# Design review: a minibinder for a Paenibacillus GNAT family N-acetyltransferase

The target is a GNAT family N-acetyltransferase from Paenibacillus, possibly a single domain of the full protein. The site combines the strand near its N-terminus with the helix and tryptophan at its C-terminus. All structures and effects on binding described here come from computation, not experiment.

Target sequence: MKIAFEIKVPEAEAFFGLMNEAADANARYEALLSAGPNVIAAYDGEKLVGVGAGGDVTVHPAYLRRDIEHNMKKLVRW

Starting binder, 83 residues: DNRELDIRIELDRDEDDIYVFEIYVTLRNKDGRRYRLRLYVPRRGDGEYRPYIYEDDGVDEEDVKYITDIAIRLIRLLLEDDD

Predicted starting complex, target first:
Amino acid sequence: MKIAFEIKVPEAEAFFGLMNEAADANARYEALLSAGPNVIAAYDGEKLVGVGAGGDVTVHPAYLRRDIEHNMKKLVRW
Amino acid sequence: DNRELDIRIELDRDEDDIYVFEIYVTLRNKDGRRYRLRLYVPRRGDGEYRPYIYEDDGVDEEDVKYITDIAIRLIRLLLEDDD
């Protein structure tokens, strides 16, 4: 399985797909837009499976047993 | 600064379930020239550095150093010991 990390804010559709049940999703997305170059997005193909900024990393529940969180926690410090 | 920077890191496993990193740093400068750096970092630590310039002429040495410094920083971070 290949996971891709990008240093940029993900597209809104992808973000809200990942955060589909979060009550504060809009506020979190606006915070990501403000963080700009300090945002890490992780993808399985075209599917957003992780997003992180600062010390805060969110990973899709089906992907928690991968090293995605580990590498994202490193990349948010770059 | 009008330079557009695109950074992508691909994490994959080889046949022995060992992680390898492919790092792509792409810079489009304000003159429209594109610089691309690709690194392959296997577990054995044998990395390969190859800057690609897809526009015709005129390599700006400062732009090349900029994307090279970014790639080095990413390599150091990804290879940090986290014990």

The binder's first strand pairs with the target's, with backbone hydrogen bonds from binder I7, I9 and L11 to target I7, F5 and I3, respectively. Binder R8 and E10 form salt bridges with target E6 and K2. The binder's helix lies against the target's C-terminal end, where binder I70, R73, L74 and L77, along with I7 from the strand, meet target W78.

Each design is compared with the parent sequence, meaning the best one so far. Substitutions are carried forward only where stated.

Design 1. With I to T at position 9 and E to Q at position 10, the binder is predicted to perform worse than the parent sequence. In the first strand, T9 keeps the backbone bond to target F5 but loses isoleucine's side-chain contact with F5 and L75. Q10 touches target K2 and A4 but has no charge for the salt bridge. Binder L11 also loses its bond to target I3, suggesting a looser strand pairing.

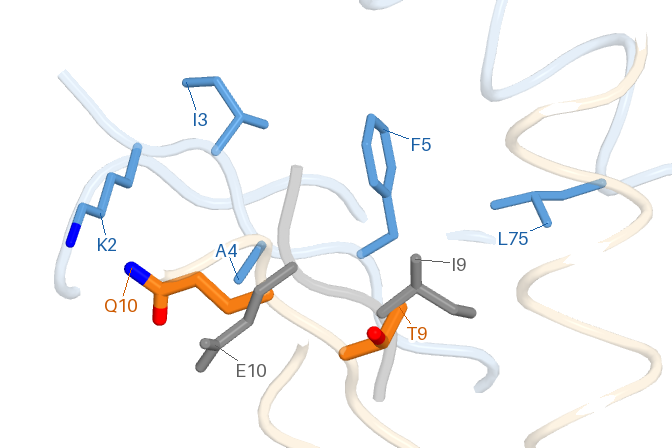
I to T at position 9 and E to Q at position 10 near target K2, F5 and L75, with old side chains gray, new ones orange and target residues blue. Throughout, dashed lines are the polar contacts of just the one model drawn; only those that persist from model to model count as bonds in the text.

Design 2. Together, I to N at position 7 and D to Q at position 82 push predicted binding sharply downward. No reliable complex emerges. In the parent, binder I7 rests against target I7 and W78, while D82, in the tail, only grazes target H70 and K74. A polar amide in that hydrophobic spot is the likelier problem.

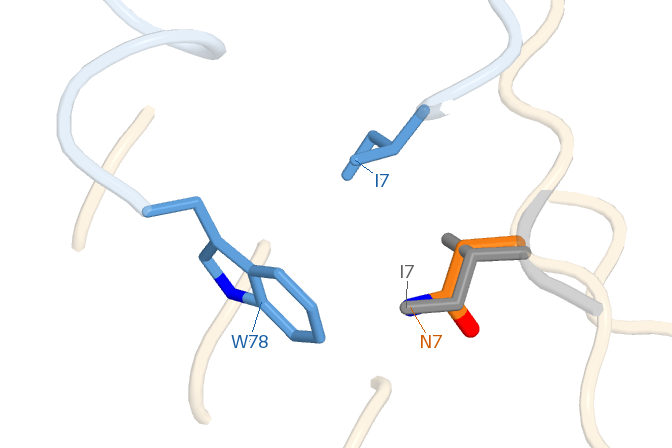
I to N at position 7, with target I7 and W78.

Design 3. In this model, I to Y at position 7 and R to M at position 73 appear to leave the binder much worse at binding the target. Its placement is uncertain. Tyrosine may be too bulky beside target I7 and W78, and methionine cannot make the hydrogen bond from binder R73 to the W78 backbone. Either could contribute.

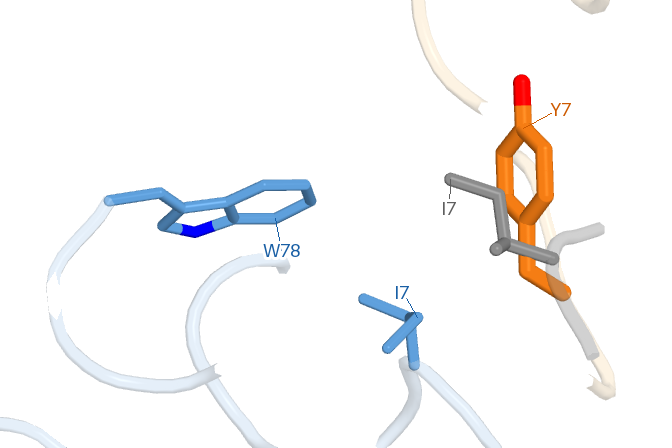
I to Y at position 7, with target I7 and W78.

Design 4. The variant with I to M at position 70 and D to L at position 82 shows essentially unchanged predicted binding. M70 takes over the helix's contact with target W78, and L82 only brushes target K74. Both positions seem tolerant, although a few contacts lapse elsewhere, including the hydrogen bond from binder Y19 to target D67.

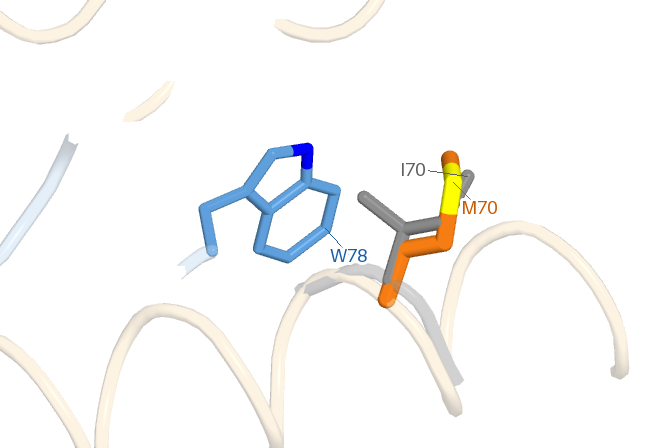
I to M at position 70, with target W78.

Design 5. Predicted binding after L to A at position 74 and L to F at position 77 is greatly reduced. The model finds no convincing arrangement. Both helix leucines touch target W78 in the parent, and binder L77 also reaches target K74, L75 and R77. Alanine probably leaves a gap that a rigid ring one turn away cannot fill.

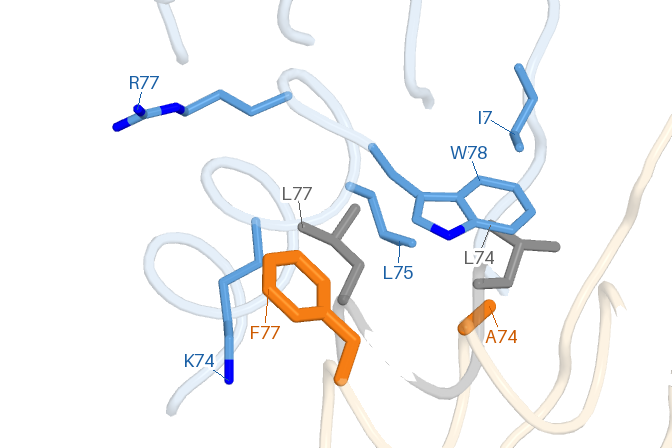
L to A at position 74 and L to F at position 77, with target K74, L75, R77 and W78.

Design 6. Against the target, the variant with I to M at position 7, L to N at position 74 and E to D at position 80 is predicted to perform far worse than the parent sequence. It has no dependable bound structure. The first two substitutions alter the hydrophobic surface facing target W78, and the third shortens the acid that pairs with target R77. Their effects cannot be separated.

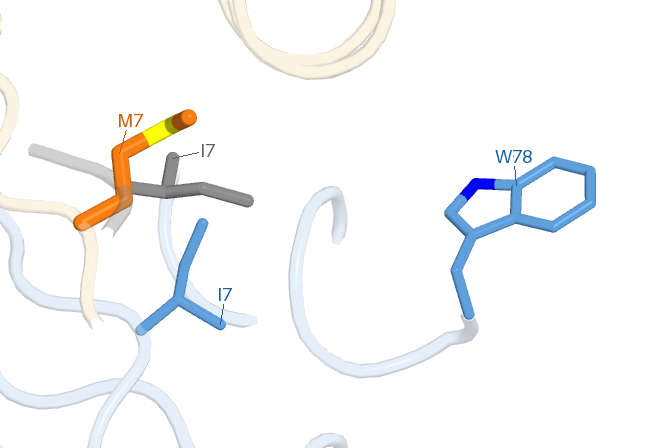
I to M at position 7, with target I7 and W78.

Design 7. Changing R to K at position 73 and L to H at position 74 sends computed binding steeply downward. Docking is again unresolved. Both original residues contact target W78. Lysine keeps the charge but has less reach than arginine, while histidine puts a polar ring in place of leucine, plausibly the greater disturbance.

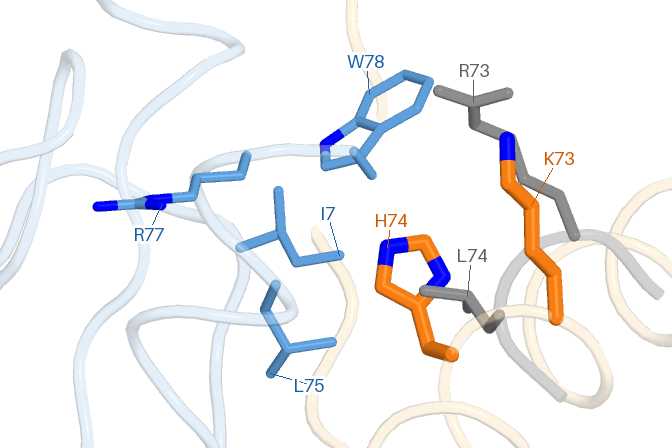
R to K at position 73 and L to H at position 74, with target I7, L75, R77 and W78.

Design 8. In this model, L to W at position 77 and L to H at position 78 appear to make the binder far poorer at binding. No trustworthy complex forms. These leucines both touch target L75 in the parent, and the backbone of binder L78 bonds to target K74. Two rings may crowd the place where the helices meet.

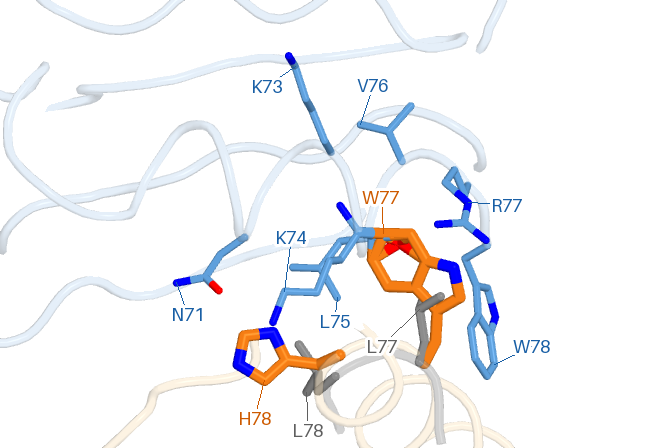
L to W at position 77 and L to H at position 78, with target K74, L75, R77 and W78.

Design 9. The variant with I to L at position 9, L to F at position 74 and L to I at position 78 shows greatly reduced predicted binding. Its position on the target is unsettled. The original side chains cover target F5, L75 and W78. Since every replacement is hydrophobic too, shape probably matters here, either at the interface or within the binder's own fold.

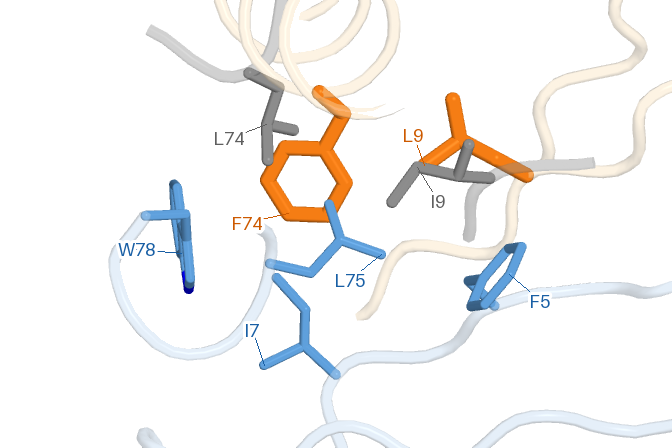
I to L at position 9 and L to F at position 74, with target F5, I7, L75 and W78.

Design 10. Computed binding after R to E at position 8, D to A at position 12 and R to K at position 73 is much lower. The model cannot place the binder reliably. E8 would turn the salt bridge with target E6 into a meeting of like charges, and A12 removes an acid beside target K2. Poorer charge matching is a reasonable inference, though K73 may also disturb the contact with target W78.

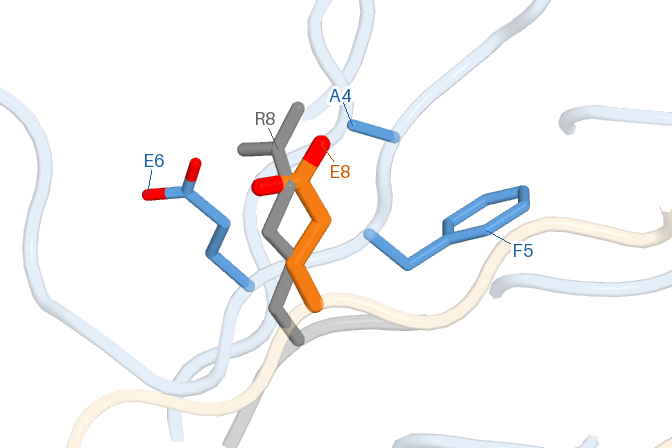
R to E at position 8, with target A4, F5 and E6.

Design 11. With R to Q at position 8 and L to Y at position 11, the binder is predicted to fare far worse than the parent sequence. Q8 touches target A4 and E6 but forms no salt bridge. Y11 keeps the backbone bond to target I3 and the contact with F5, and adds side-chain contact with I3. The lost charge pair may matter, but the contacts do not explain so large a drop.

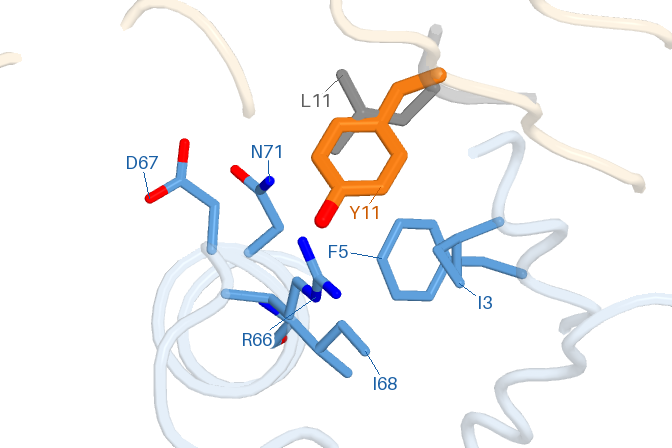
L to Y at position 11, with target I3, F5, D67 and N71.

Design 12. Combining I to W at position 9, E to Y at position 10 and L to S at position 77 moves predicted binding downward. W9 keeps isoleucine's contacts and also reaches target I7. Y10 gives up the salt bridge with target K2, which binder D12 picks up. S77 scarcely reaches target K74 and W78, and binder L11 loses its contacts with target I3 and F5. The added aromatic surface apparently does not repay these losses.

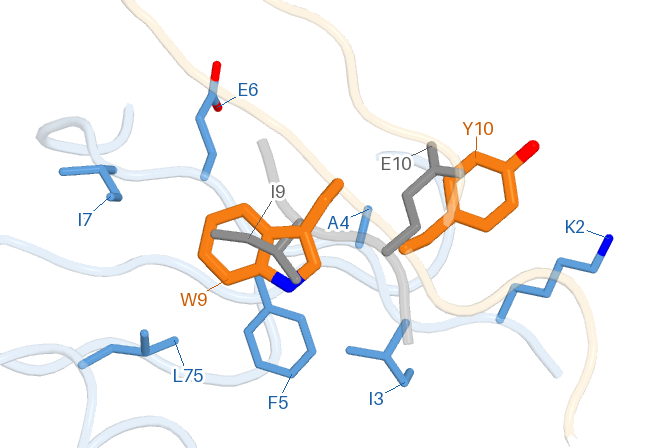
I to W at position 9 and E to Y at position 10, with target K2, F5, I7 and L75.

Design 13. In this model, R to H at position 8 and D to Q at position 82 appear to leave binding about where it was. H8 replaces the salt bridge to target E6 with a hydrogen bond, which seems sufficient. Q82 stays at the fringe, near target N71 and K74. Its tolerance here points to position 7 as the cause of the drop in design 2.

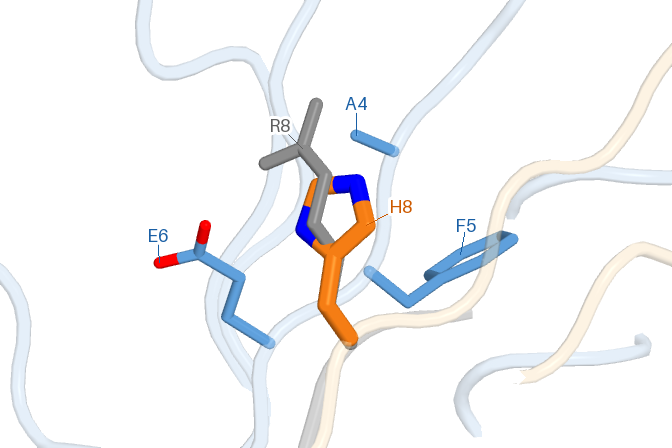
R to H at position 8, with target A4, F5 and E6.

Design 14. The variant with F to Y at position 21 and I to N at position 70 shows improved predicted binding. In the binder's second strand, F21 hardly reaches target N71, whereas Y21 rests against it and forms a hydrogen bond, as suits a hydroxyl facing an amide. N70 largely withdraws from target W78, and binder R73 loses its bond to the W78 backbone. The tyrosine is the likelier source of the gain, but it is not tested alone. Both substitutions enter the parent sequence.

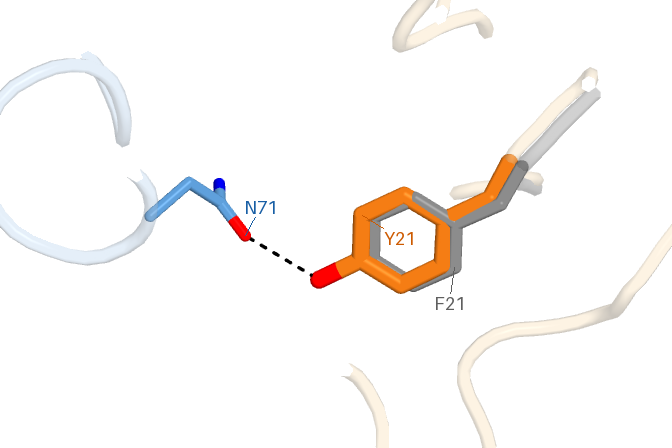
F to Y at position 21, with target N71.

Design 15. Predicted binding after E to I at position 10, Y to I at position 19 and D to N at position 82 is improved. I10 still touches target K2 without the salt bridge, and its branched side chain may favor the strand conformation. I19 gives up tyrosine's contact with target D67. In the parent, D82 now hydrogen bonds to target H70; N82 bonds to both H70 and K74, and the backbone of binder D81 also engages H70. A better anchored tail may help, though no single substitution can be credited. All three are carried forward.

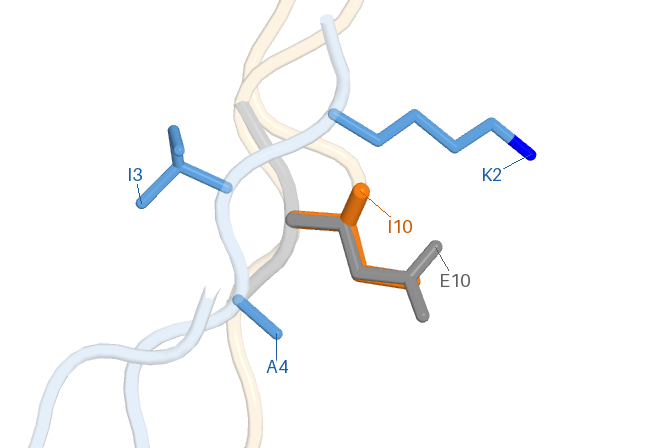
E to I at position 10, with target K2, I3 and A4.

Design 16. Against the target, the variant with L to F at position 11 and D to P at position 81 is predicted to perform far worse than the parent sequence. F11 keeps the backbone bond to target I3 and adds contact with F5 and D67. However, binder residues 81 and 82 both lose their bonds to target H70, and binder L77 loses target L75. Proline's constrained backbone may displace the tail.

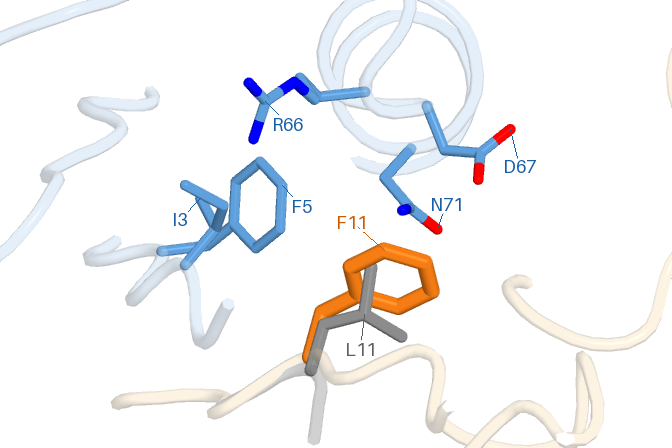
L to F at position 11, with target I3, F5 and D67.

Design 17. Together, L to F at position 11, Y to H at position 35 and R to K at position 38 drive computed binding far downward. F11 again reaches target F5 and D67. Positions 35 and 38, in the third strand, have no consistent target contact before or after. Binder L77 loses target L75 and binder D81 loses target H70, so an indirect effect through the fold is possible.

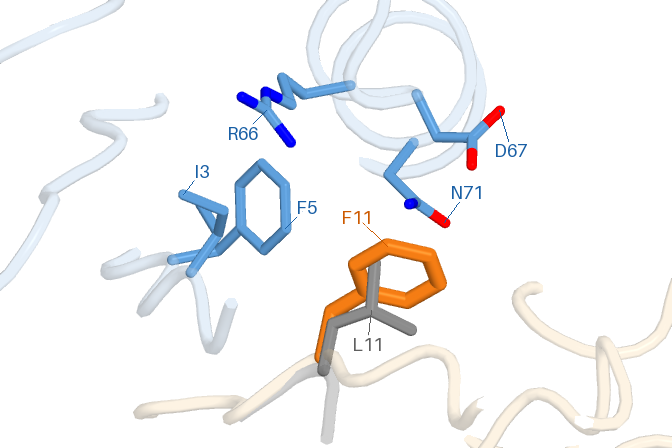
L to F at position 11, with target I3, F5, D67 and N71.

Design 18. In this model, L to F at position 11 and G to E at position 47 appear to leave the binder no better or worse at binding. F11 makes the same added contacts, and loop position 47 stays off the interface. Binder R13 gains a salt bridge with target D67, while binder D12 loses its bridge to target K2 and N82 its bond to target H70. F11 can evidently be accommodated, so it may not by itself explain designs 16 and 17.

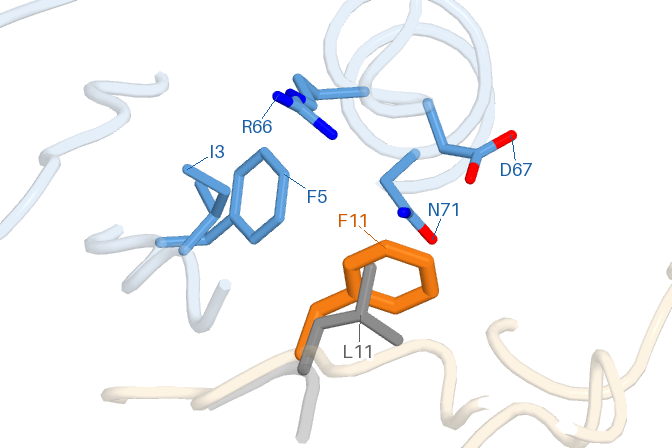
L to F at position 11, with target F5, R66 and D67.

Design 19. The variant with L to F at position 11 and T to L at position 26 shows greatly reduced predicted binding. No credible complex is obtained. Binder T26, in the second strand, has no lasting target contact in the parent, so the contacts offer no explanation. Losing a strand-favoring threonine might unsettle the sheet.

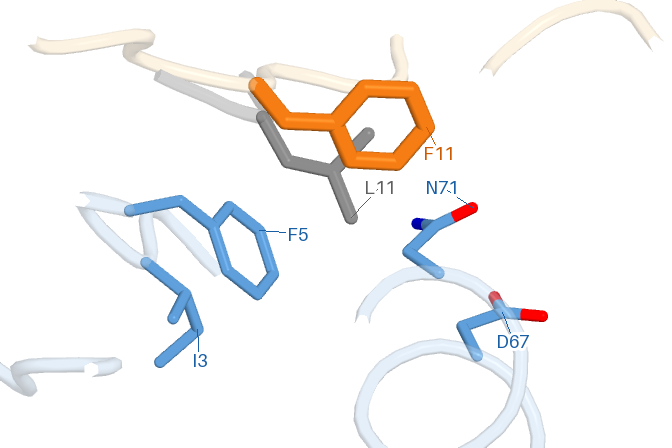
L to F at position 11, with target I3, F5, D67 and N71.

The best sequence overall is design 15, which has a confidently modelled interface and is predicted to bind far better than the starting binder. It carries E to I at position 10, Y to I at position 19, F to Y at position 21, I to N at position 70 and D to N at position 82.

Final sequence: DNRELDIRIILDRDEDDIIVYEIYVTLRNKDGRRYRLRLYVPRRGDGEYRPYIYEDDGVDEEDVKYITDNAIRLIRLLLEDND

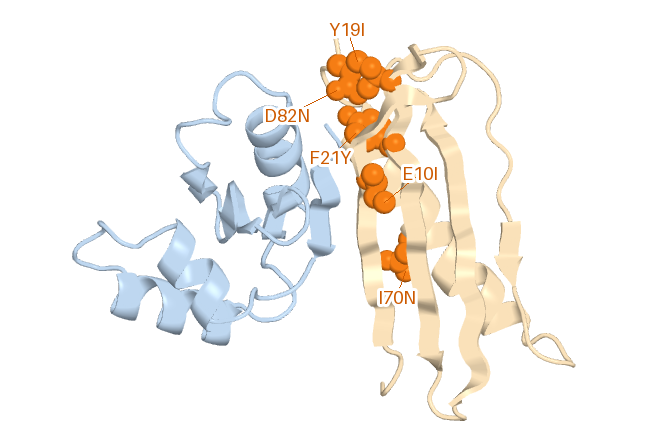
The whole final complex, with the target pale blue, the binder pale orange and side chains that differ from the start shown as orange spheres.

For this target, the predictions favor a paired strand beside a closely fitted hydrophobic patch. Binder positions 7, 9 and 11 supply backbone bonds to target I7, F5 and I3. Binder I7, I9, L74, L77 and L78 cover target F5, I7, L75 and W78 between them, with R73 alongside the tryptophan. Isoleucine and leucine suit this patch: every design that changes one of those five residues is predicted to be worse, though always with other substitutions present.

Around the patch, the predictions favor polar partners. These are arginine or histidine at binder position 8 for target E6, tyrosine at 21 for target N71, and a tail able to hydrogen bond to target H70 and K74, with asparagine at 82. In the final model, binder D12, R43 and E80 also form salt bridges with target K2, D67 and R77, respectively. Position 10 need not be charged, and position 70 need not be hydrophobic.

The predictions argue against small, polar or aromatic replacements in the hydrophobic patch, an acid facing target E6, and proline at binder position 81. Aromatic residues at binder position 11 add contacts without any predicted gain in the combinations tried, and substitutions in the binder's sheet deserve caution even away from the interface.